# Side-chain requirements for a nanobody against a molybdopterin synthase sulfur carrier subunit

An exposed hydrophobic patch bordered by charges poses a chemical problem: a binder has to cover the nonpolar surface without leaving the neighbouring polar groups short of partners. The site studied here, on the molybdopterin synthase sulfur carrier subunit from Aeromicrobium, was of this kind. Its strands carried phenylalanine and leucine beside arginine and aspartate, with a helix on one side and a proline-containing C-terminal tail nearby. All structures and effects described here came from computational prediction, and real binding may differ.

Target sequence: MTRIRLFAAARHSVGRAEFGLEELDLNDPTTVGAIIEALSGYAPGARRVLEGCSVLVDGERRSSGGRVEGAQTVDLLPPFAGG

Starting nanobody (VHH) sequence: EVQLAESGGGLVEPGGSLRLSCAASGRTSSILSMGWGRQAPGKQRELVATINTDGKTWYVDSVKGRFTISRDNAKNTVYLQMNSLKPEDTAVYYCNALFFDSSGRPEESWGQGTQVTVSS

A model of the two together, with the target as the first chain:
């Protein structure tokens, strides 16, 4: 099952380190953007942090439209560069 | 792959100051950010402050204006300057590093913790 892992400020803002993808009850095709939006619904106060995260799908960075089909992990990393 | 060693904890009166240090070793070139978390008795660990490789910082609201995170010139050590300490700051403080492991996946390391007690 696909695991969604949150790090650093993302974990703090959402209040949980990990979700199963099935917990988010998303439609096919599931995208990075859909995951971000679902997590923002779960933790509305985390929206700004979540929208700034880089998302790695099995270690590969993907944009908002990126699919997560068949992935083992989806990692949300808060921004580390200036912005 | 990244080992962390904290120091600087202790007992201090309200309004006092402490400076925590954390030295990183191992795969330090892969570090993305370093920081501090804390865990008070009966509570969950909370992230307190982070500093990334370009020097950008983040603080939890409860310590803003009182705590300052910084890095030394060697880039393997971070400090947390804690001023105007309050009893609610009493906790075990843990150093934290976010880094890429040898497989390119993000991982976190936490130190063993150093006790900070603010009490009269």
């Amino acid at each position: 099952m696909t695991r969604i892992r949150l790090f650093a400020a993302a974990r703090h803002s959402v209040g949980r380190a990990e979700f199963g993808l099935e917990e988010l009850d998303l439609n096919d095709p599931t995208t990075v953007g859909a995951i971000i939006e679902a997590l923002s619904g779960y933790a509305p106060g985390a929206r700004r942090v979540l929208e700034g995260c880089s998302v790695l799908v099995d270690g590969e960075r993907r944009s908002s439209g990126g699919r997560v089909e068949g992935a083992q992990t989806v990692d949300l990393l808060p921004p580390f560069a200036g912005g | 792959e990244v080992q962390l060693a904290e120091s600087g904890g202790g007992l201090v009166e309200p309004g006092g100051s402490l400076r925590l240090s954390c030295a990183a070793s191992g795969r330090t070139s892969s570090i993305l950010s370093m920081g501090w978390g804390r865990q008070a008795p009966g509570k969950q660990r909370e992230l307190v402050a982070t500093i990334n490789t370009d020097g950008k910082t983040w603080y939890v609201d409860s310590v803003k204006g009182r705590f300052t995170i910084s890095r030394d010139n060697a880039k393997n050590t971070v400090y947390l300057q804690m001023n105007s300490l309050k009893p609610e700051d009493t906790a075990v403080y843990y150093c934290n590093a976010l880094f890429f492991d040898s497989s390119g996946r993000p991982e976190e390391s936490w130190g063993q913790g150093t006790q900070v007690t603010v009490s009269s």

Residues were numbered sequentially along each chain, without an antibody numbering scheme. Each candidate was made from the best design so far and compared with it. Mutations always refer to the binder.

## CDR1 and CDR3 at the hydrophobic patch

The first candidate carried S33→D in CDR1, where serine rested against the target's F80. The mutation was predicted to impair binding and was not kept. No reliable complex emerged, but a carboxylate is costly to remove from water and plausibly made a poor neighbour for a phenyl ring.

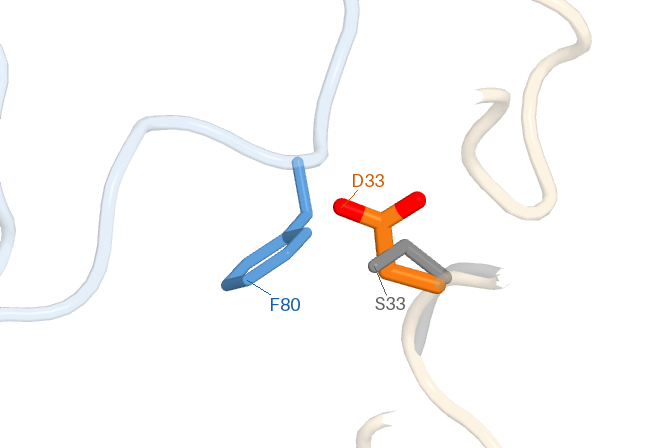
S33→D beside target F80, overlaid on the earlier complex, with the old side chain in gray, the new one in orange and target residues in blue. Each close-up shows one of several predicted models, with close polar atoms joined by dashes; the discussion ignores those that don't recur across predictions.

P106→K and E108→L were introduced together in CDR3. The proline lay against target F7, L56, D75 and L77, with its backbone hydrogen-bonded to R5, while the glutamate touched F7. This pair was predicted to bind worse and was dropped. Its placement on the target was uncertain. A lysine on a largely nonpolar surface and the loss of an acid near the target's arginines were both possible causes, but could not be separated.

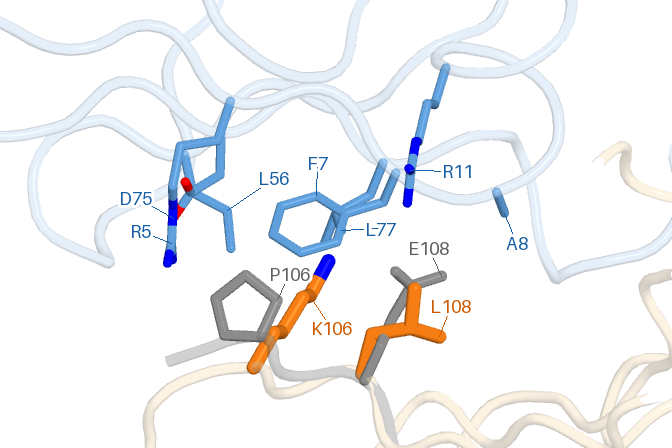
P106→K and E108→L overlaid on the earlier complex, with target R5, F7, R11, D75 and L77 among the residues drawn.

P106→L changed that same proline on its own. Predicted binding was essentially unchanged, so proline stayed. Leucine kept the backbone bond to target R5 and the contacts with F7, D75 and L77, but not L56. Binder F100 also lost touch with target L77, and binder E107 lost its salt bridge to R5. Another nonpolar residue was apparently tolerated in this background, without any advantage.

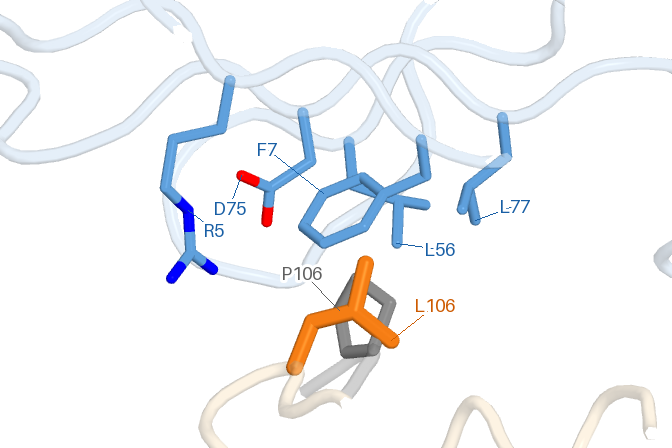
P106→L near target R5, F7, L56, D75 and L77.

L98→R replaced a CDR3 leucine that sat among target F7, L77 and F80. The predicted effect was negative, and leucine was retained. The model could not place this candidate with confidence; arginine probably brought a charge into a hydrophobic cluster that offered it no partner.

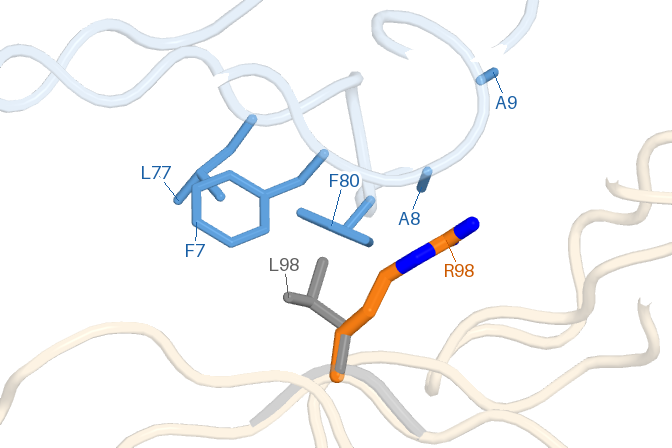
L98→R overlaid on the earlier complex, near target F7, L77 and F80.

## CDR1 and CDR2 beside the tail

In CDR1, L32→M altered another contact with target F80. The mutation made no appreciable difference to predicted binding and was not adopted. Methionine lay against F80 as leucine had, consistent with an exchange between nonpolar side chains of similar size.

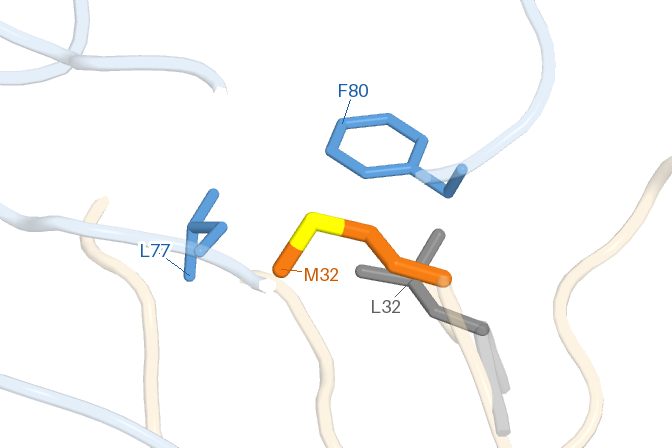
L32→M with target L77 and F80.

N52→S shortened a CDR2 residue that contacted target F80 and hydrogen-bonded to its backbone. This was predicted to improve binding, and the candidate became the best design so far. Serine only grazed F80, however, and the salt bridge from binder E107 to target R5 disappeared. The contacts did not explain the gain.

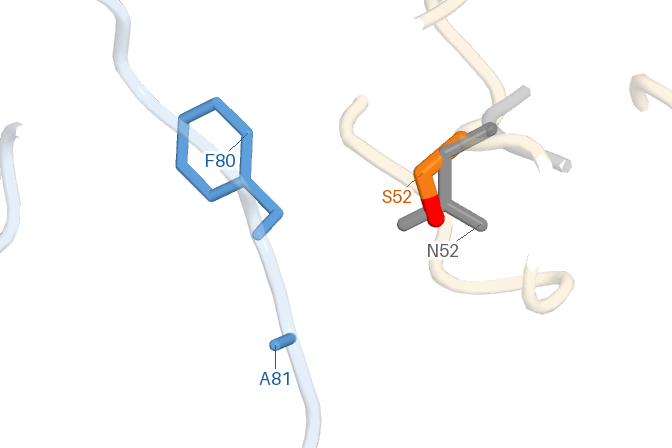
N52→S beside target F80 and A81.

L32→W was made in the S52 background, where the leucine had only marginal contact with target L77. The candidate was predicted to bind better and was carried forward. Tryptophan lay against target S54 and L77 and hydrogen-bonded to the backbone of P78. Binder S52 gained contact with target P79, while binder R105 lost its hydrogen bond to T73 and binder P106 lost contact with L56. The indole probably helped by supplying both a broad surface and a hydrogen-bond donor, a combination that leucine and methionine lack.

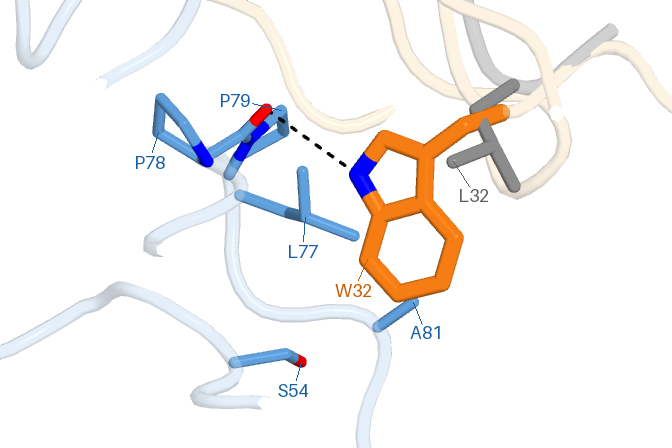
L32→W near target S54, L77, P78, P79 and A81.

## CDR3 along the strands

R105→S replaced an arginine that now lay close to the target's R5, another positive charge. The predicted effect was positive, and this design, with W32, S52 and S105, became the best so far. Serine formed a hydrogen bond with R5, so a likely repulsion had given way to a favourable polar contact.

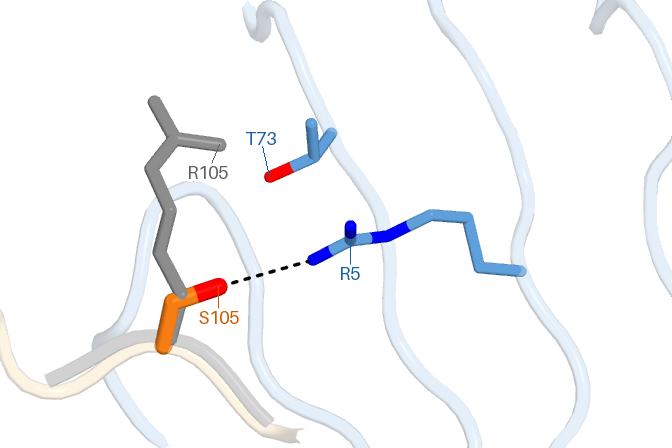
R105→S with target R5 and T73.

F100→V reduced a side chain that covered target L56 and L77. The mutation was predicted to impair binding severely and was discarded. Valine scarcely reached either leucine, and hydrogen bonds from binder W32 to the P78 backbone and from binder E108 to the A8 backbone were lost. Nonpolar character alone seemed insufficient here: the ring's reach may also have kept the neighbouring contacts in register.

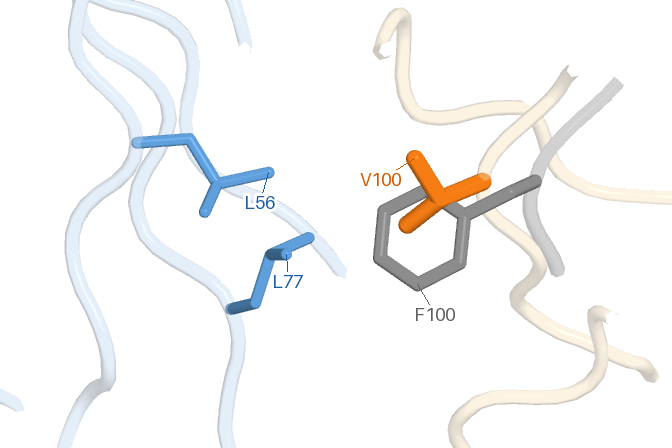
F100→V facing target L56 and L77.

S105→I exchanged the serine bonded to target R5 for a branched hydrocarbon. Predicted binding was much worse, and serine remained. Isoleucine made little contact with R5 and had no side-chain group able to hydrogen-bond to it. Since isoleucine is also uncharged, the result suggested that serine's hydroxyl or small size mattered, beyond the removal of arginine's charge.

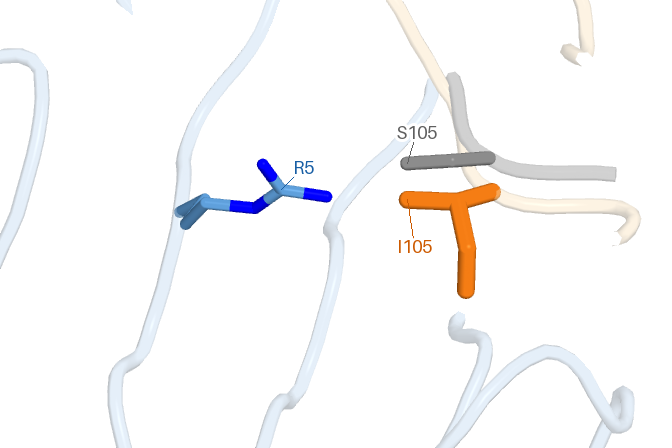
S105→I next to target R5.

## Contacts across the tail, strands and helix

W32→P and S33→G were combined in CDR1. The tryptophan then contacted target S54, L77 and A81 and bonded to the P78 backbone, whereas the serine just brushed P78. The predicted effect was strongly negative, and neither mutation was kept. No dependable binding geometry was found. Loss of the indole was a likely factor, although proline and glycine could each have reshaped the loop.

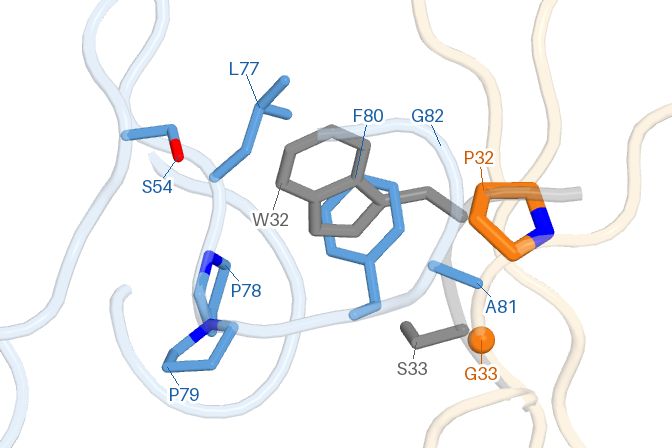
W32→P and S33→G near target S54, L77 and the tail from P78 to G82.

P106→L was tested again in the current background, with the proline resting on target F7, D75 and L77. This time it was predicted to impair binding greatly and was rejected. The complex could not be modelled reliably. Because the same mutation had been neutral in the starting design, the intervening changes may have settled the binder into an arrangement less tolerant of extra bulk or backbone freedom at this position.

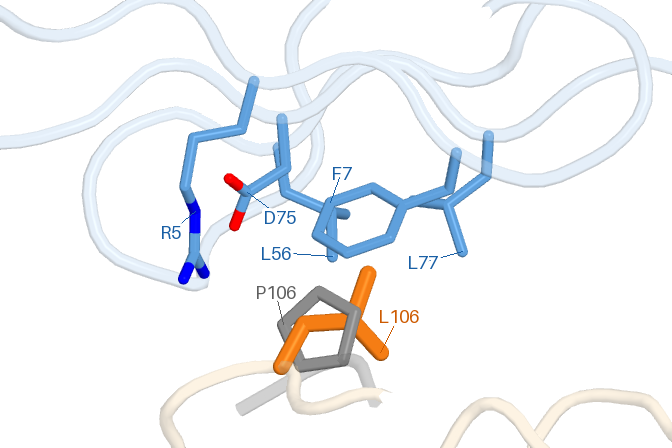
P106→L with target R5, F7, L56, D75 and L77.

Another candidate paired S33→K, at the serine lightly touching target P78, with P106→F, at the proline over F7, D75 and L77. It was predicted to bind far worse and was set aside. With no trustworthy structure, neither the added charge near the tail nor the larger ring over the strands could be singled out.

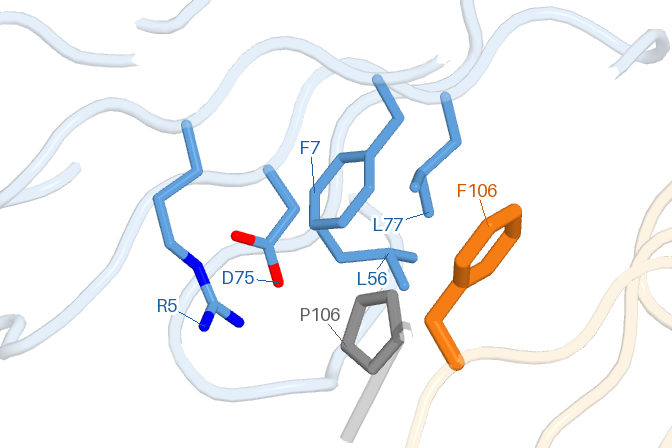
P106→F near target R5, F7, L56, D75 and L77.

W58→S removed the CDR2 indole that lay against A9 and H12 in the target's helix. A large negative effect was predicted, so tryptophan was retained. The binder no longer had a well-defined position, probably because serine was too small to cover this part of the helix.

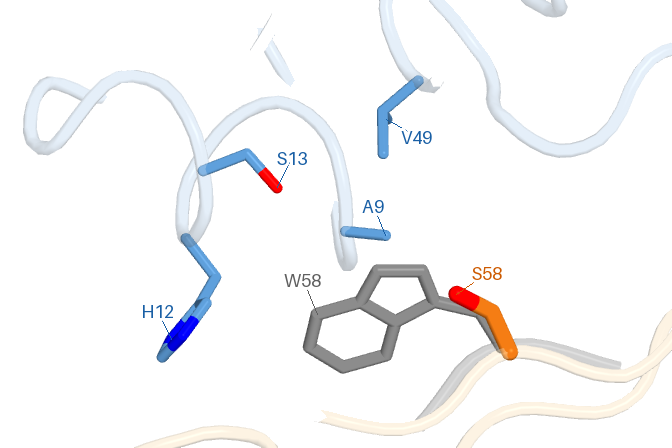
W58→S overlaid on the earlier complex, with target A9, H12, S13 and V49.

E108→Q neutralised a CDR3 glutamate that by this stage touched target F7, hydrogen-bonded to the A8 backbone and formed a salt bridge with R11. The mutation was predicted to impair binding sharply and was not carried forward. Its contacts could not be assigned reliably. Glutamine is nearly the same size and can still form hydrogen bonds, which pointed to the negative charge as the important feature.

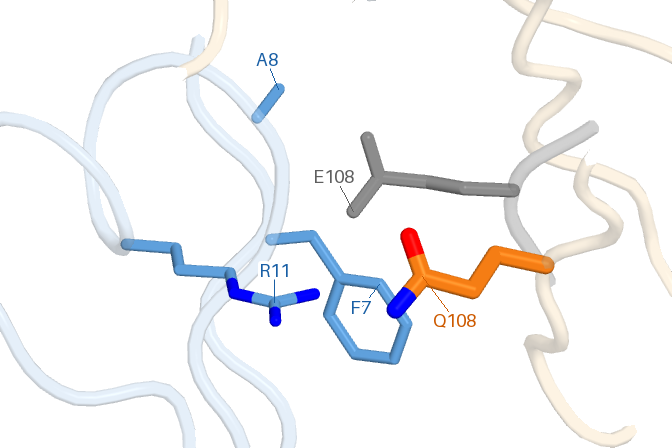
E108→Q near target F7, A8 and R11.

P106→Y placed a phenol where proline met target F7, D75 and L77. The candidate was predicted to bind much worse, and proline stayed. No convincing complex was obtained; tyrosine may have been too large for the space, and it also lacked proline's backbone constraint.

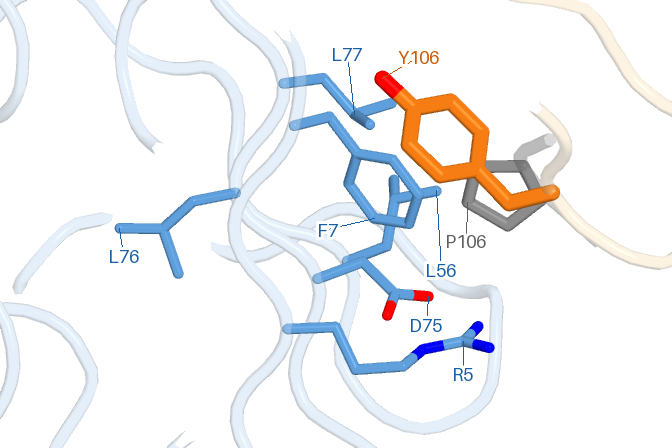
P106→Y overlaid on the earlier complex, with target F7, D75 and L77 among the residues drawn.

P106→H put a smaller, more polar ring against the same target residues. Its predicted effect was strongly negative, and it too was discarded. The binding mode was again unresolved. Together with leucine and tyrosine, this suggested that proline's compact, rigid shape mattered more in this background than the polarity of its replacement.

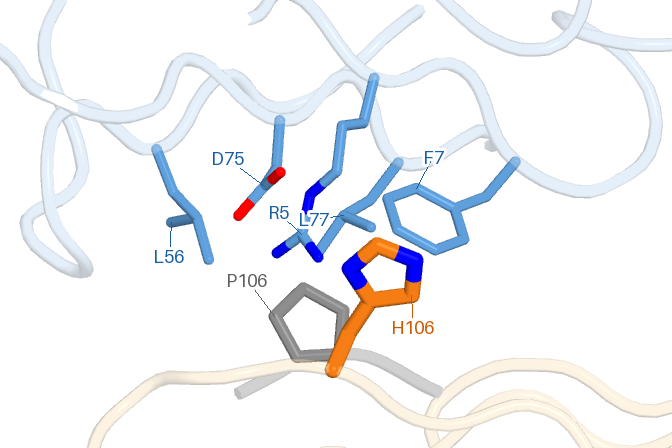
P106→H near target R5, F7, L56, D75 and L77.

## CDR2 and the end of the tail

D54→A and K56→V were made together in the binder's CDR2. The aspartate only skimmed target A81 and G82, while the lysine lay along P79 and hydrogen-bonded to the F80 backbone. The pair was predicted to improve binding, and both mutations were kept. Binder A54 now contacted target F80, and binder V56 contacted P79, F80 and A81. Binder W32 gained packing against P78, and binder S52 both met F80 and bonded to its backbone. Small nonpolar side chains probably suited this uncharged stretch better than charged ones, although neither mutation could be credited alone.

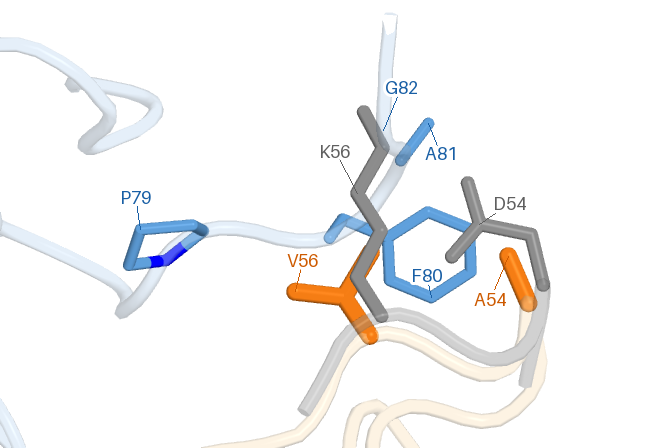
D54→A and K56→V beside target P79, F80, A81 and G82.

## The resulting interface

The best design overall carried L32→W, N52→S, D54→A, K56→V and R105→S. It was predicted to bind far better than the starting nanobody, and its interface was modelled with confidence.

Final nanobody sequence: EVQLAESGGGLVEPGGSLRLSCAASGRTSSIWSMGWGRQAPGKQRELVATISTAGVTWYVDSVKGRFTISRDNAKNTVYLQMNSLKPEDTAVYYCNALFFDSSGSPEESWGQGTQVTVSS

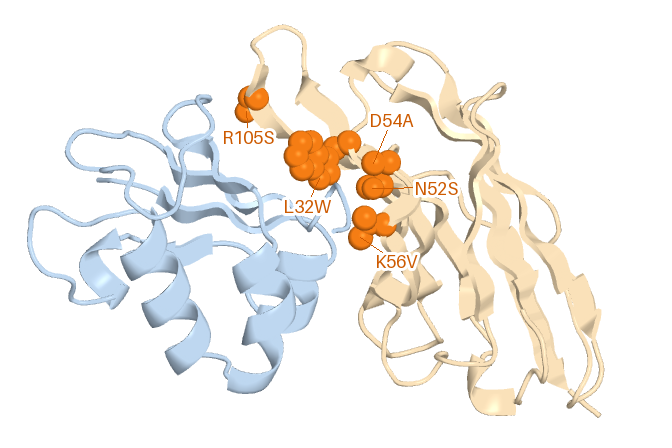
The whole final complex, with the target in pale blue, the binder in pale orange and side chains that differ from the start as orange spheres.

On the target's strands, the predictions favoured nonpolar cover of F7, L56 and L77 by binder L98, F100 and P106. Position 100 needed more reach than valine offered, and position 106 was best left as proline once the surrounding interface had changed. On the helix, they favoured the large ring of binder W58 against A9 and H12, beside the untested framework contact from binder L47.

At the tail, the preferred arrangement combined binder W32, spanning from the strands to target P78 and F80, with small binder residues S52, A54 and V56 around F80. The target's arginines called for polar partners: a small hydroxyl at binder position 105 for R5, and a carboxylate at 108 for R11.

The predictions argued against arginine at binder position 98, aspartate at 33, and either a positive charge or a bulky hydrocarbon at 105. They also disfavoured neutralising the binder's E108, shrinking its W58 or F100, and placing larger rings at position 106.